Biochemist: The target is a DUF2924 domain-containing protein from Gammaproteobacteria, possibly just one domain of it: MRIICLHENKLAPLLQMGAAIEDLTPRGLWDTPYHLVSMSDEQFEALREIYGEAAEREMEDITPAMVRRQLTETSGFLYCRGGRIPNGTRLRAHYLARDYEAEVRGGKVWFNQKAYDSPSEAARAITKSQANGWKFWDYYDEESGRWRNLSHLRAKANTPEPAATQE

The starting design is a 72-residue minibinder: SQEEQDDRVELIALLIDLNEVKFQNKMDRLAEMENTAEVQRQKREATAAYRRRQAALMRFRRRLKREFYGDQ

Modelled complex:
């Protein structure tokens, strides 16, 4: 079984072909003419013969950044590259003998009365150089009552598959 | 490239999250309505659709991880 992203103009003829094609698009998630569709490997190969590489390219036209933006607007989290941060999260950093404070609010990192789209953007406002916000900031972990490095939130949200001890 | 493969896996993981958020928001809206037979039917239909989409997305993510990361 394969999942691909199709423009709606290509989807309607395929849906008429049979029940083995399933539209997985959560309706109302984003205002695009694209749909996620599941199909058998045989149906996918038939699609590739008709539309060529363009069928797979449709999936690549929907980016993680687009989905992160919609999640940020609807979920109560700031979704950014590398993870997500709950709204209301308190941030602090120590850099060059000074302390800095920020807050995640309304899907943004608020620092010094300015809104940033990510922890890295807010960190760059302090460092004036390249910065990895996941390593730069600490957050207050309400469950433990402790300040932890922000990358800890990334590890909690991303559950990696265990690496095999052999390969 | 490895970066492209990582982005595809991340995209599916984000779509799994988005499906859940949209489902929860719909269920919250239905919970505020009068509990008629029609509302109960809509809750059941929304739940069935959500489960189908999540199962398919999770199967696809496992397949992608095998193709990109799980074989030698």
């Amino acid at each position: 079984m394969r999942i691909i992203c199709l423009h709606e103009n290509k989807l309607a003829p395929l849906l008429q072909m049979g029940a083995a094609i399933e539209d997985l698009t959560p309706r109302g998630l984003w205002d695009t003419p694209y749909h996620l569709v599941s199909m058998s490997d045989e149906q996918f190969e038939a699609l590739r013969e008709i539309y060529g590489e363009a069928a797979e390219r449709e999936m690549e036209d929907i980016t993680p950044a687009m989905v992160r933006r919609q999640l940020t607007e609807t979920s109560g989290f700031l979704y950014c590259r590398g993870g997500r941060i709950p709204n209301g999260t308190r941030l602090r950093a120590h850099y060059l003998a000074r302390d800095y404070e920020a807050e995640v609010r309304g899907g943004k990192v608020w620092f010094n009365q300015k809104a940033y789209d990510s922890p890295s953007e807010a960190a760059r406002a302090i460092t004036k150089s390249q910065a990895n916000g996941w390593k730069f900031w600490d957050y207050y972990d309400e469950e433990s009552g402790r300040w932890r490095n922000l990358s800890h939130l990334r590890a909690k949200a991303n559950t990696p598959e265990p690496a095999a001890t052999q390969e | 490239s490895q970066e492209e493969q990582d982005d595809r896996v991340e995209l599916i993981a984000l779509l799994i999250d988005l499906n859940e958020v949209k489902f929860q928001n719909k269920m919250d809206r239905l919970a505020e309505m009068e509990n008629t037979a029609e509302v109960q039917r809509q809750k059941r239909e929304a739940t069935a659709a959500y489960r189908r989409r999540q199962a398919a997305l999770m199967r696809f993510r496992r397949r992608l991880k095998r193709e990109f990361y799980g074989d030698q």

Where do they meet?

Structural biologist: The binder's first helix lies along a target helix bearing Pro64, Val67, Arg68 and Leu71. Its second helix approaches the target's N-terminus and the loop around Pro26. All structures and binding effects here are computed, not observed.

Biochemist: The starting design is our template, meaning the best so far. The first trial combines D7Y, R8K, L11G and K65D. Binder Asp7 pairs with target Arg81, and Leu11 rests on target Ile62, Pro64 and Val67; the others lack steady contacts. What is the consequence for binding?

Structural biologist: Reduced binding is predicted. The binder shifts, Tyr7 meets target Pro64, and Lys8 hydrogen-bonds to target Met1's backbone. Gly11 only grazes Pro64, and glycine's poor packing and helix propensity may contribute.

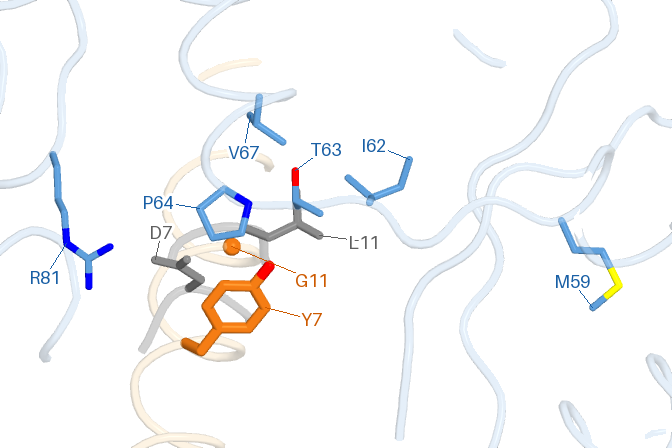
L11G and D7Y near target Ile62, Pro64, Val67 and Arg81, with old side chains gray, new ones orange and target residues blue. The close-ups each come from a single predicted structure, whose polar contacts are dashed; a bond that most other predictions lack is treated as absent in the text.

Biochemist: Take D7G, L14I, L15I and L18W. Besides Asp7's salt bridge, these change leucines covering target Val67 and, between them, Leu36 and Leu71. What would you anticipate?

Structural biologist: A steep predicted decline, with no reliable binding arrangement. Branched isoleucines and a bulky tryptophan may fit this hydrophobic surface poorly.

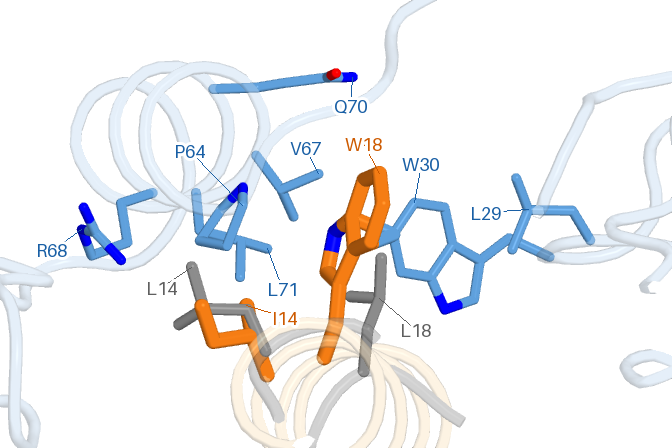
L14I and L18W near target Val67, Gln70 and Leu71.

Biochemist: Now L14I, K22Y and R52I. Leu14 touches target Pro64, Val67, Arg68, Leu71 and Tyr79; Lys22 meets target Gly28 and Leu29; Arg52 has no steady partner. Better, worse or equivalent?

Structural biologist: A worse binder, as modelled. In a shifted pose, Tyr22 finds target Trp30 and Ile52 finds Pro26, but Ile14 keeps only Pro64 and Val67. Leucine's shape seems to reach further across the target helix.

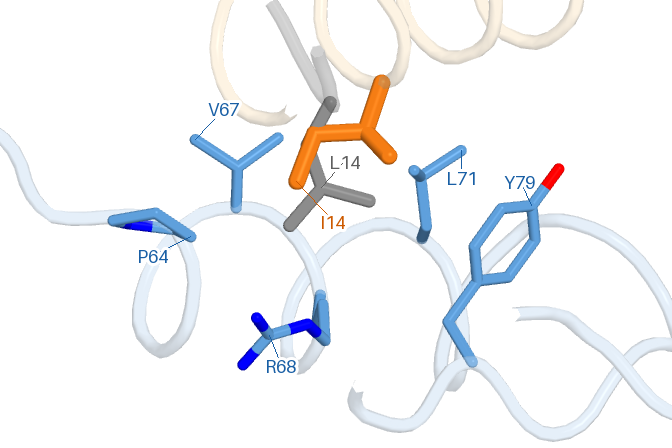
L14I beside target Pro64, Val67, Arg68, Leu71 and Tyr79.

Biochemist: Next come D7W, L18A, K22W and R53T. Asp7 and Lys22 sit as before, Leu18 touches target Leu29, Val67, Gln70 and Leu71, and Arg53 touches target Pro26. Does this bind more tightly than the template?

Structural biologist: No, predicted binding is essentially unchanged. The binder repositions, bringing Ala18 against target Pro26, Leu29 and Leu71, and Trp22 against Arg27. Trp7 and Thr53 make only glancing contact. The new packing may offset the losses.

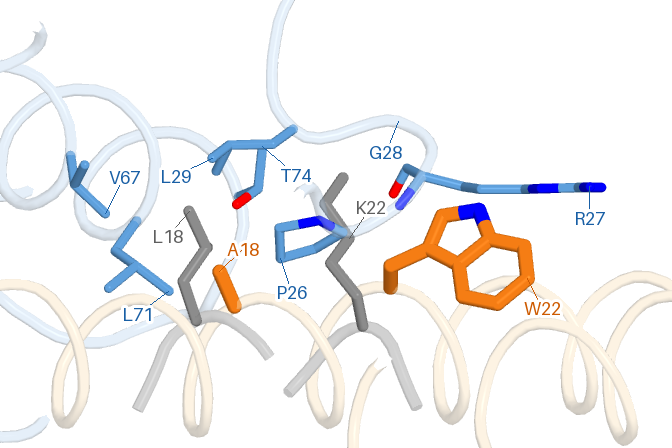
L18A and K22W near target Pro26, Arg27, Leu29 and Leu71.

Biochemist: Would E10F, L18I and R63V compromise the hold? Glu10 pairs with target Arg68, Leu18 lies on the target helix, and Arg63 brushes target Met1.

Structural biologist: Yes, severely, by prediction, and no dependable pose emerges. Phenylalanine cannot supply that salt bridge, though the other swaps could share the blame.

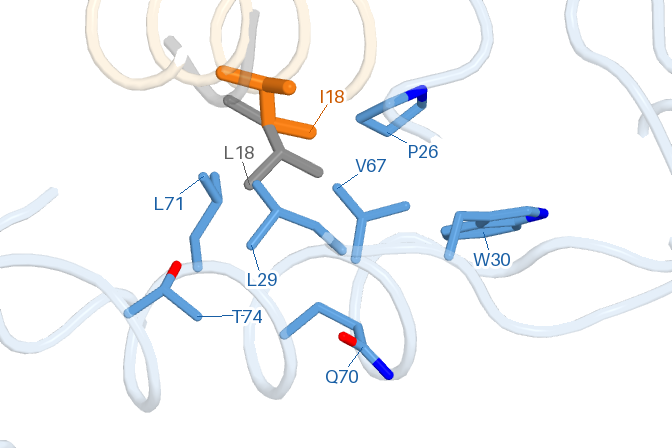
L18I near target Leu29, Val67, Gln70 and Leu71.

Biochemist: Summarise the effect of R8K, N25D and A56E. Arg8 has no steady contact, Asn25 hydrogen-bonds to target Thr74's backbone, and Ala56 grazes target Leu24.

Structural biologist: Binding is computed to be about unaltered. None of the new side chains engages steadily, but binder Asp17 gains a salt bridge to target Arg84, perhaps compensating for the lost hydrogen bond.

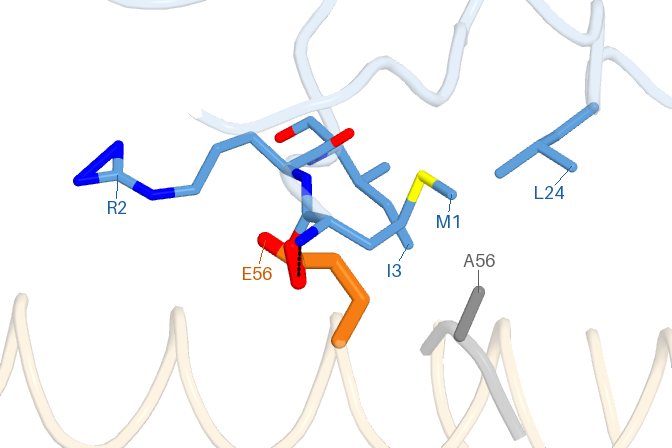
A56E near target Met1, Ile3 and Leu24.

Biochemist: What would you expect from L11F, D17E and R63N? Leu11 sits by target Pro64, Asp17 touches target Leu71 and hydrogen-bonds to Tyr79, and Arg63 skims Met1.

Structural biologist: A large predicted decline. Phe11 adds target Thr63 and Glu17 keeps the old partners, while Asn63 disengages and binder Leu14 loses Tyr79. The ring may crowd the interface, but these contacts hardly explain such a drop.

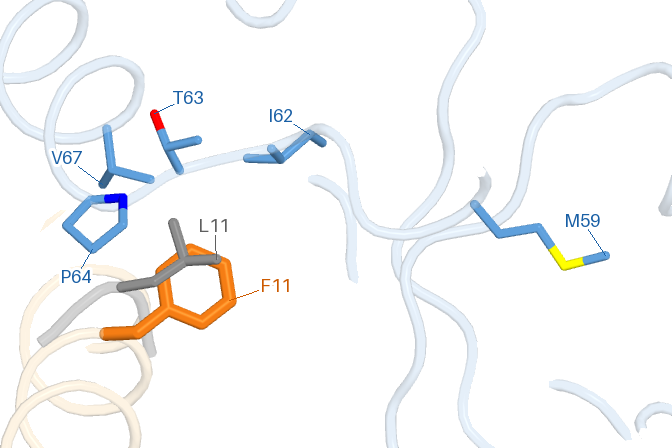
L11F against target Ile62, Thr63, Pro64 and Val67.

Biochemist: Evaluate D17F, R53E and L57E. Asp17 meets target Leu71 and Tyr79, Arg53 meets target Pro26, and Leu57 has no steady target contact.

Structural biologist: A far worse binder in prediction, without a trustworthy pose. Phe17 cannot make that hydrogen bond, and Glu57 might disturb the binder's own packing.

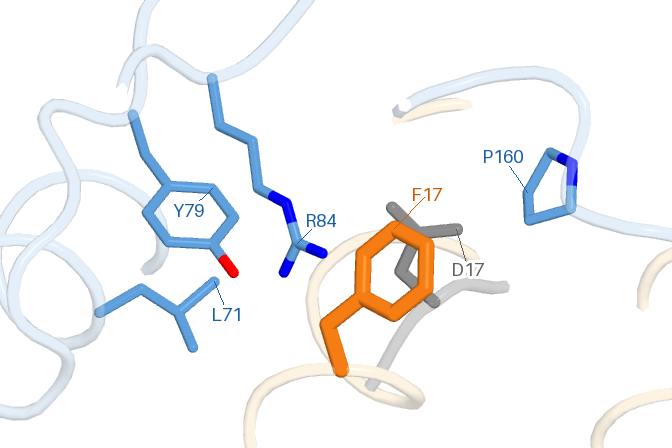
D17F near target Leu71, Tyr79 and Arg84.

Biochemist: Does L11A with I16Q, E20R and E67M tighten binding? Only Leu11 steadily touches the target, at Ile62, Pro64 and Val67.

Structural biologist: Yes, it is predicted to bind more tightly, and it becomes the template. Ala11 nestles against target Ile62, Thr63 and Pro64, and Met67 reaches target Met1. Gln16 stays unengaged, while Arg20 lies near the like-charged target Arg84. The binder shifts, losing Tyr79 but bringing Asp7 and Glu10 onto Pro64. Alanine may permit a closer approach, though no swap is tested alone.

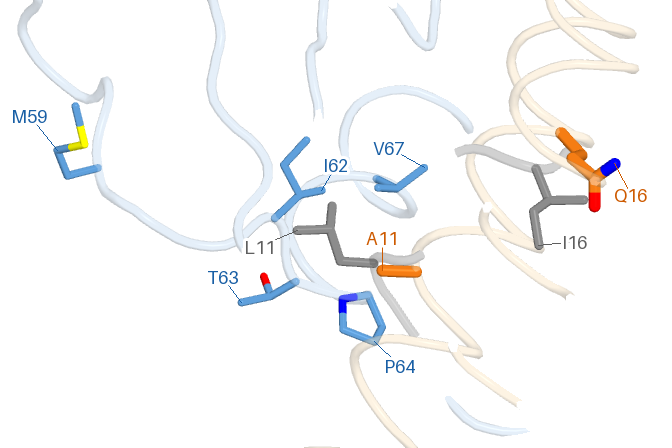
L11A and I16Q, with target Ile62, Thr63, Pro64 and Val67.

Biochemist: Would R8T, N25T and R63F loosen the hold? Arg8 now bonds to target Met1's backbone and Asp61, Asn25 to Thr74's backbone, and Arg63 grazes target Met1 and Glu22.

Structural biologist: Yes, the modelled hold weakens greatly. The pose moves, Thr8 merely brushes target Ile3, and Thr25 and Phe63 lack steady partners. Threonine is probably too short to replace Arg8's polar links.

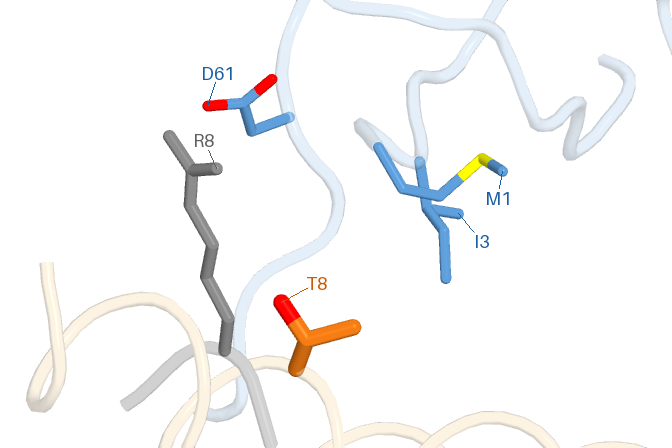
R8T near target Met1, Ile3 and Asp61.

Biochemist: What follows from A11K, Y50M and F60Y? Ala11 adjoins target Pro64, Tyr50 has no steady contact, and Phe60 covers target Met1, Ile3, Leu24 and Ser38.

Structural biologist: Sharply reduced binding is predicted. Lys11 hydrogen-bonds to target Ile62's backbone but loses Pro64, Tyr60 retains only Ile3, and Met50 stays unengaged. Lysine's length or tyrosine's hydroxyl may displace the binder from these largely nonpolar patches.

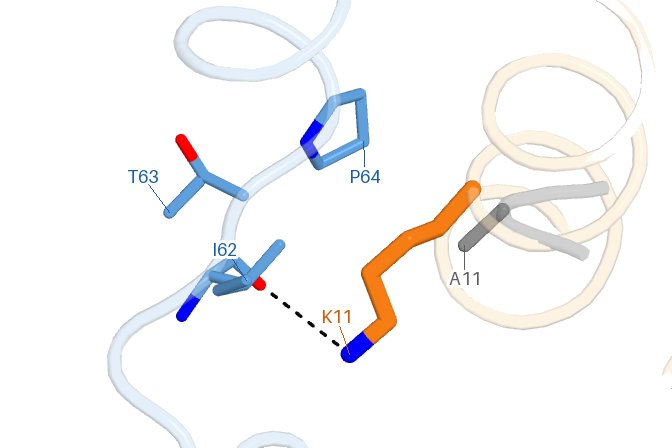
A11K beside target Ile62, Thr63 and Pro64.

Biochemist: Suppose we try R8Y, L14M, R51H and R52L. Arg8 holds target Met1 and Asp61, Leu14 spans Pro64 to Leu71, Arg51 has no steady partner, and Arg52 lies against target Arg27.

Structural biologist: I expect a large decline, and no convincing pose is predicted. Removing the like charge beside Arg27 might help, but tyrosine forfeits the Asp61 salt bridge, and flexible methionine may fit less snugly than leucine.

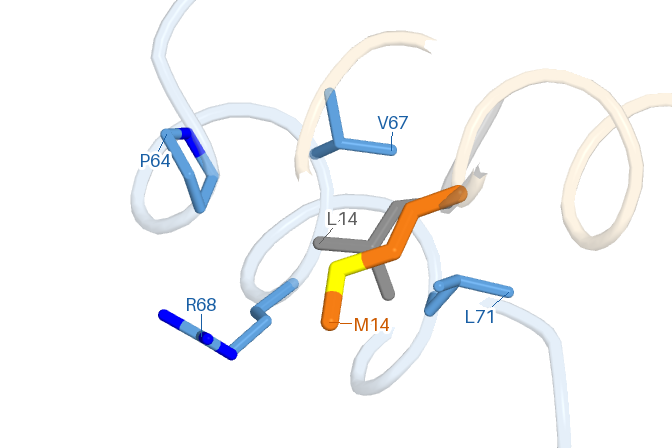
L14M, laid onto the template's pose, near target Pro64, Val67, Arg68 and Leu71.

Biochemist: How do R8K, L15E and F23K compare? Arg8 has those same partners, Leu15 touches target Leu36, Ile62 and Val67, and Phe23 has no steady contact.

Structural biologist: A better binder by prediction, and the new template. With a shift in pose, Lys8 keeps the Met1 hydrogen bond and trades Asp61 for target Ile3. Glu15 retains leucine's partners, presumably through its methylene groups, and Lys23 grazes target Trp30. The contacts don't clearly explain the gain, and R8K also appeared in trials that brought none.

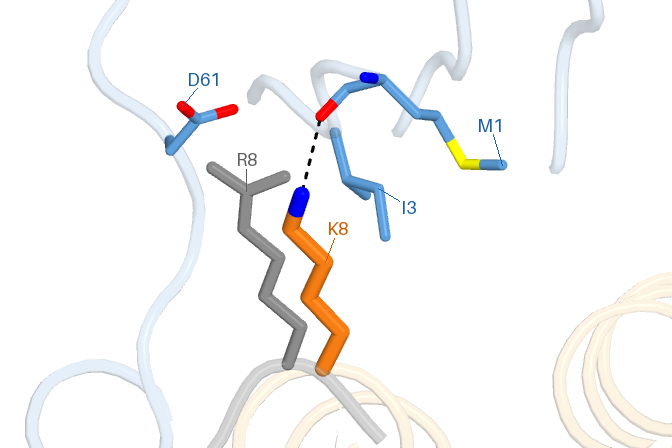
R8K near target Met1, Ile3 and Asp61.

Biochemist: Do A11V, A13I and R63Q give tighter binding? Ala11 touches target Ile62, Thr63 and Pro64, Ala13 has no steady partner, and Arg63 now pairs with target Glu22.

Structural biologist: No, predicted binding is weaker. Val11 keeps alanine's partners and Ile13 finds none, while Gln63 only skims Glu22. The lost salt bridge could matter, as could two beta-branched residues in a helix.

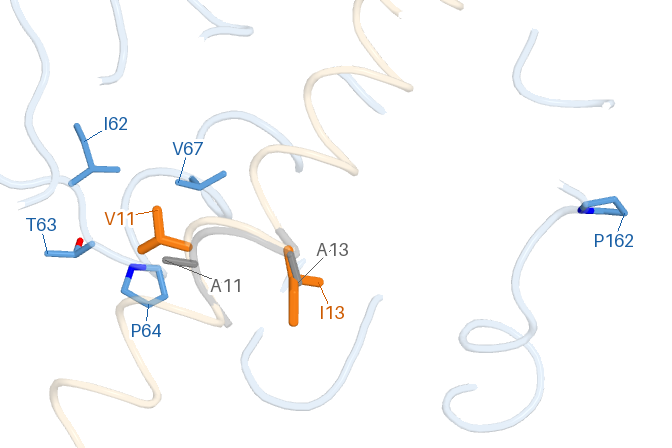
A11V and A13I, with target Ile62, Thr63, Pro64 and Val67.

Biochemist: Would E15R, R29K, E45P and L64I compromise the hold? Glu15 touches target Leu36, Ile62 and Val67, Glu45 touches target Leu29, and Leu64 touches target Met1. Arg29 has no steady contact.

Structural biologist: Yes, the predicted loss is large, with no reliable pose. Arginine may be too long for position 15, and proline could distort the binder's second helix.

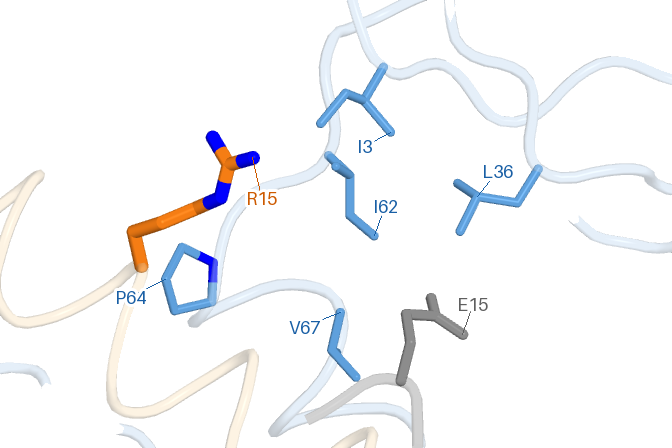
E15R, laid onto the template's pose, near target Leu36, Ile62 and Val67.

Biochemist: Summarise E10P, L14S, V21S and K22L. Glu10 meets target Pro64 and Arg68, Leu14 spans Pro64 to Leu71, Val21 touches target Leu71, Thr74 and Ser75, and Lys22 touches target Trp30.

Structural biologist: Greatly reduced binding is predicted, and the pose is uncertain. The serines probably give up hydrophobic packing, while proline removes a salt bridge and may kink the helix.

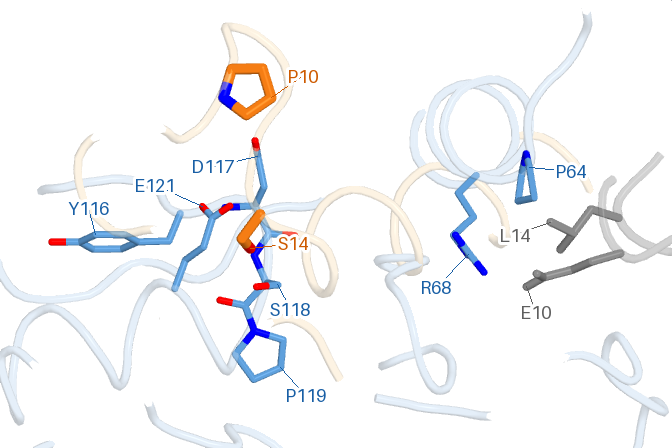
L14S and E10P, laid onto the template's pose, near target Pro64 and Arg68.

Biochemist: Which design comes out best overall?

Structural biologist: The one carrying L11A, I16Q, E20R and E67M, plus R8K, L15E and F23K. It is predicted to bind far better than the start, with a confidently modelled interface: SQEEQDDKVEAIALEQDLNRVKKQNKMDRLAEMENTAEVQRQKREATAAYRRRQAALMRFRRRLKRMFYGDQ

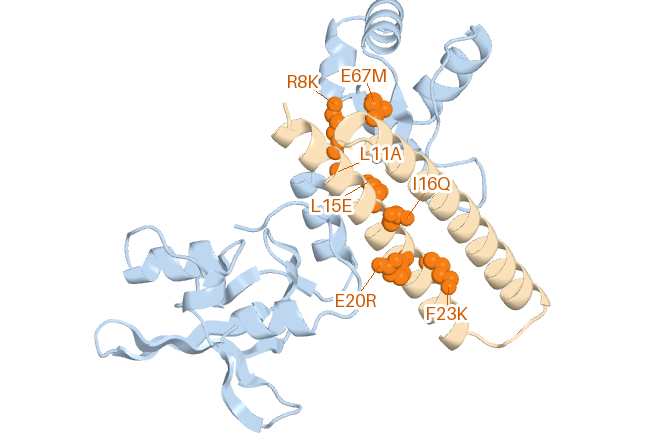
The whole final complex, with the target pale blue, the binder pale orange and side chains differing from the start as orange spheres.

Biochemist: So what does this target want from a binder?

Structural biologist: The predictions favor a hydrophobic stripe of binder Leu14, Leu18 and Val21 along the target helix, with Glu10 pairing with target Arg68. Every trial replacing Leu14 fares worse, whereas position 18 tolerates alanine in one combination. They favor small Ala11 beside target Pro64, Lys8 reaching target Met1's backbone, and glutamate or leucine at position 15. On the second helix, they favor nonpolar Phe60, Leu64 and Met67 around target Met1, and Arg63 opposite target Glu22.

They argue against glycine or bulky residues at 11, isoleucine or tryptophan at 18, arginine at 15, and prolines within the helices. Because swaps always come in groups, each preference remains an inference.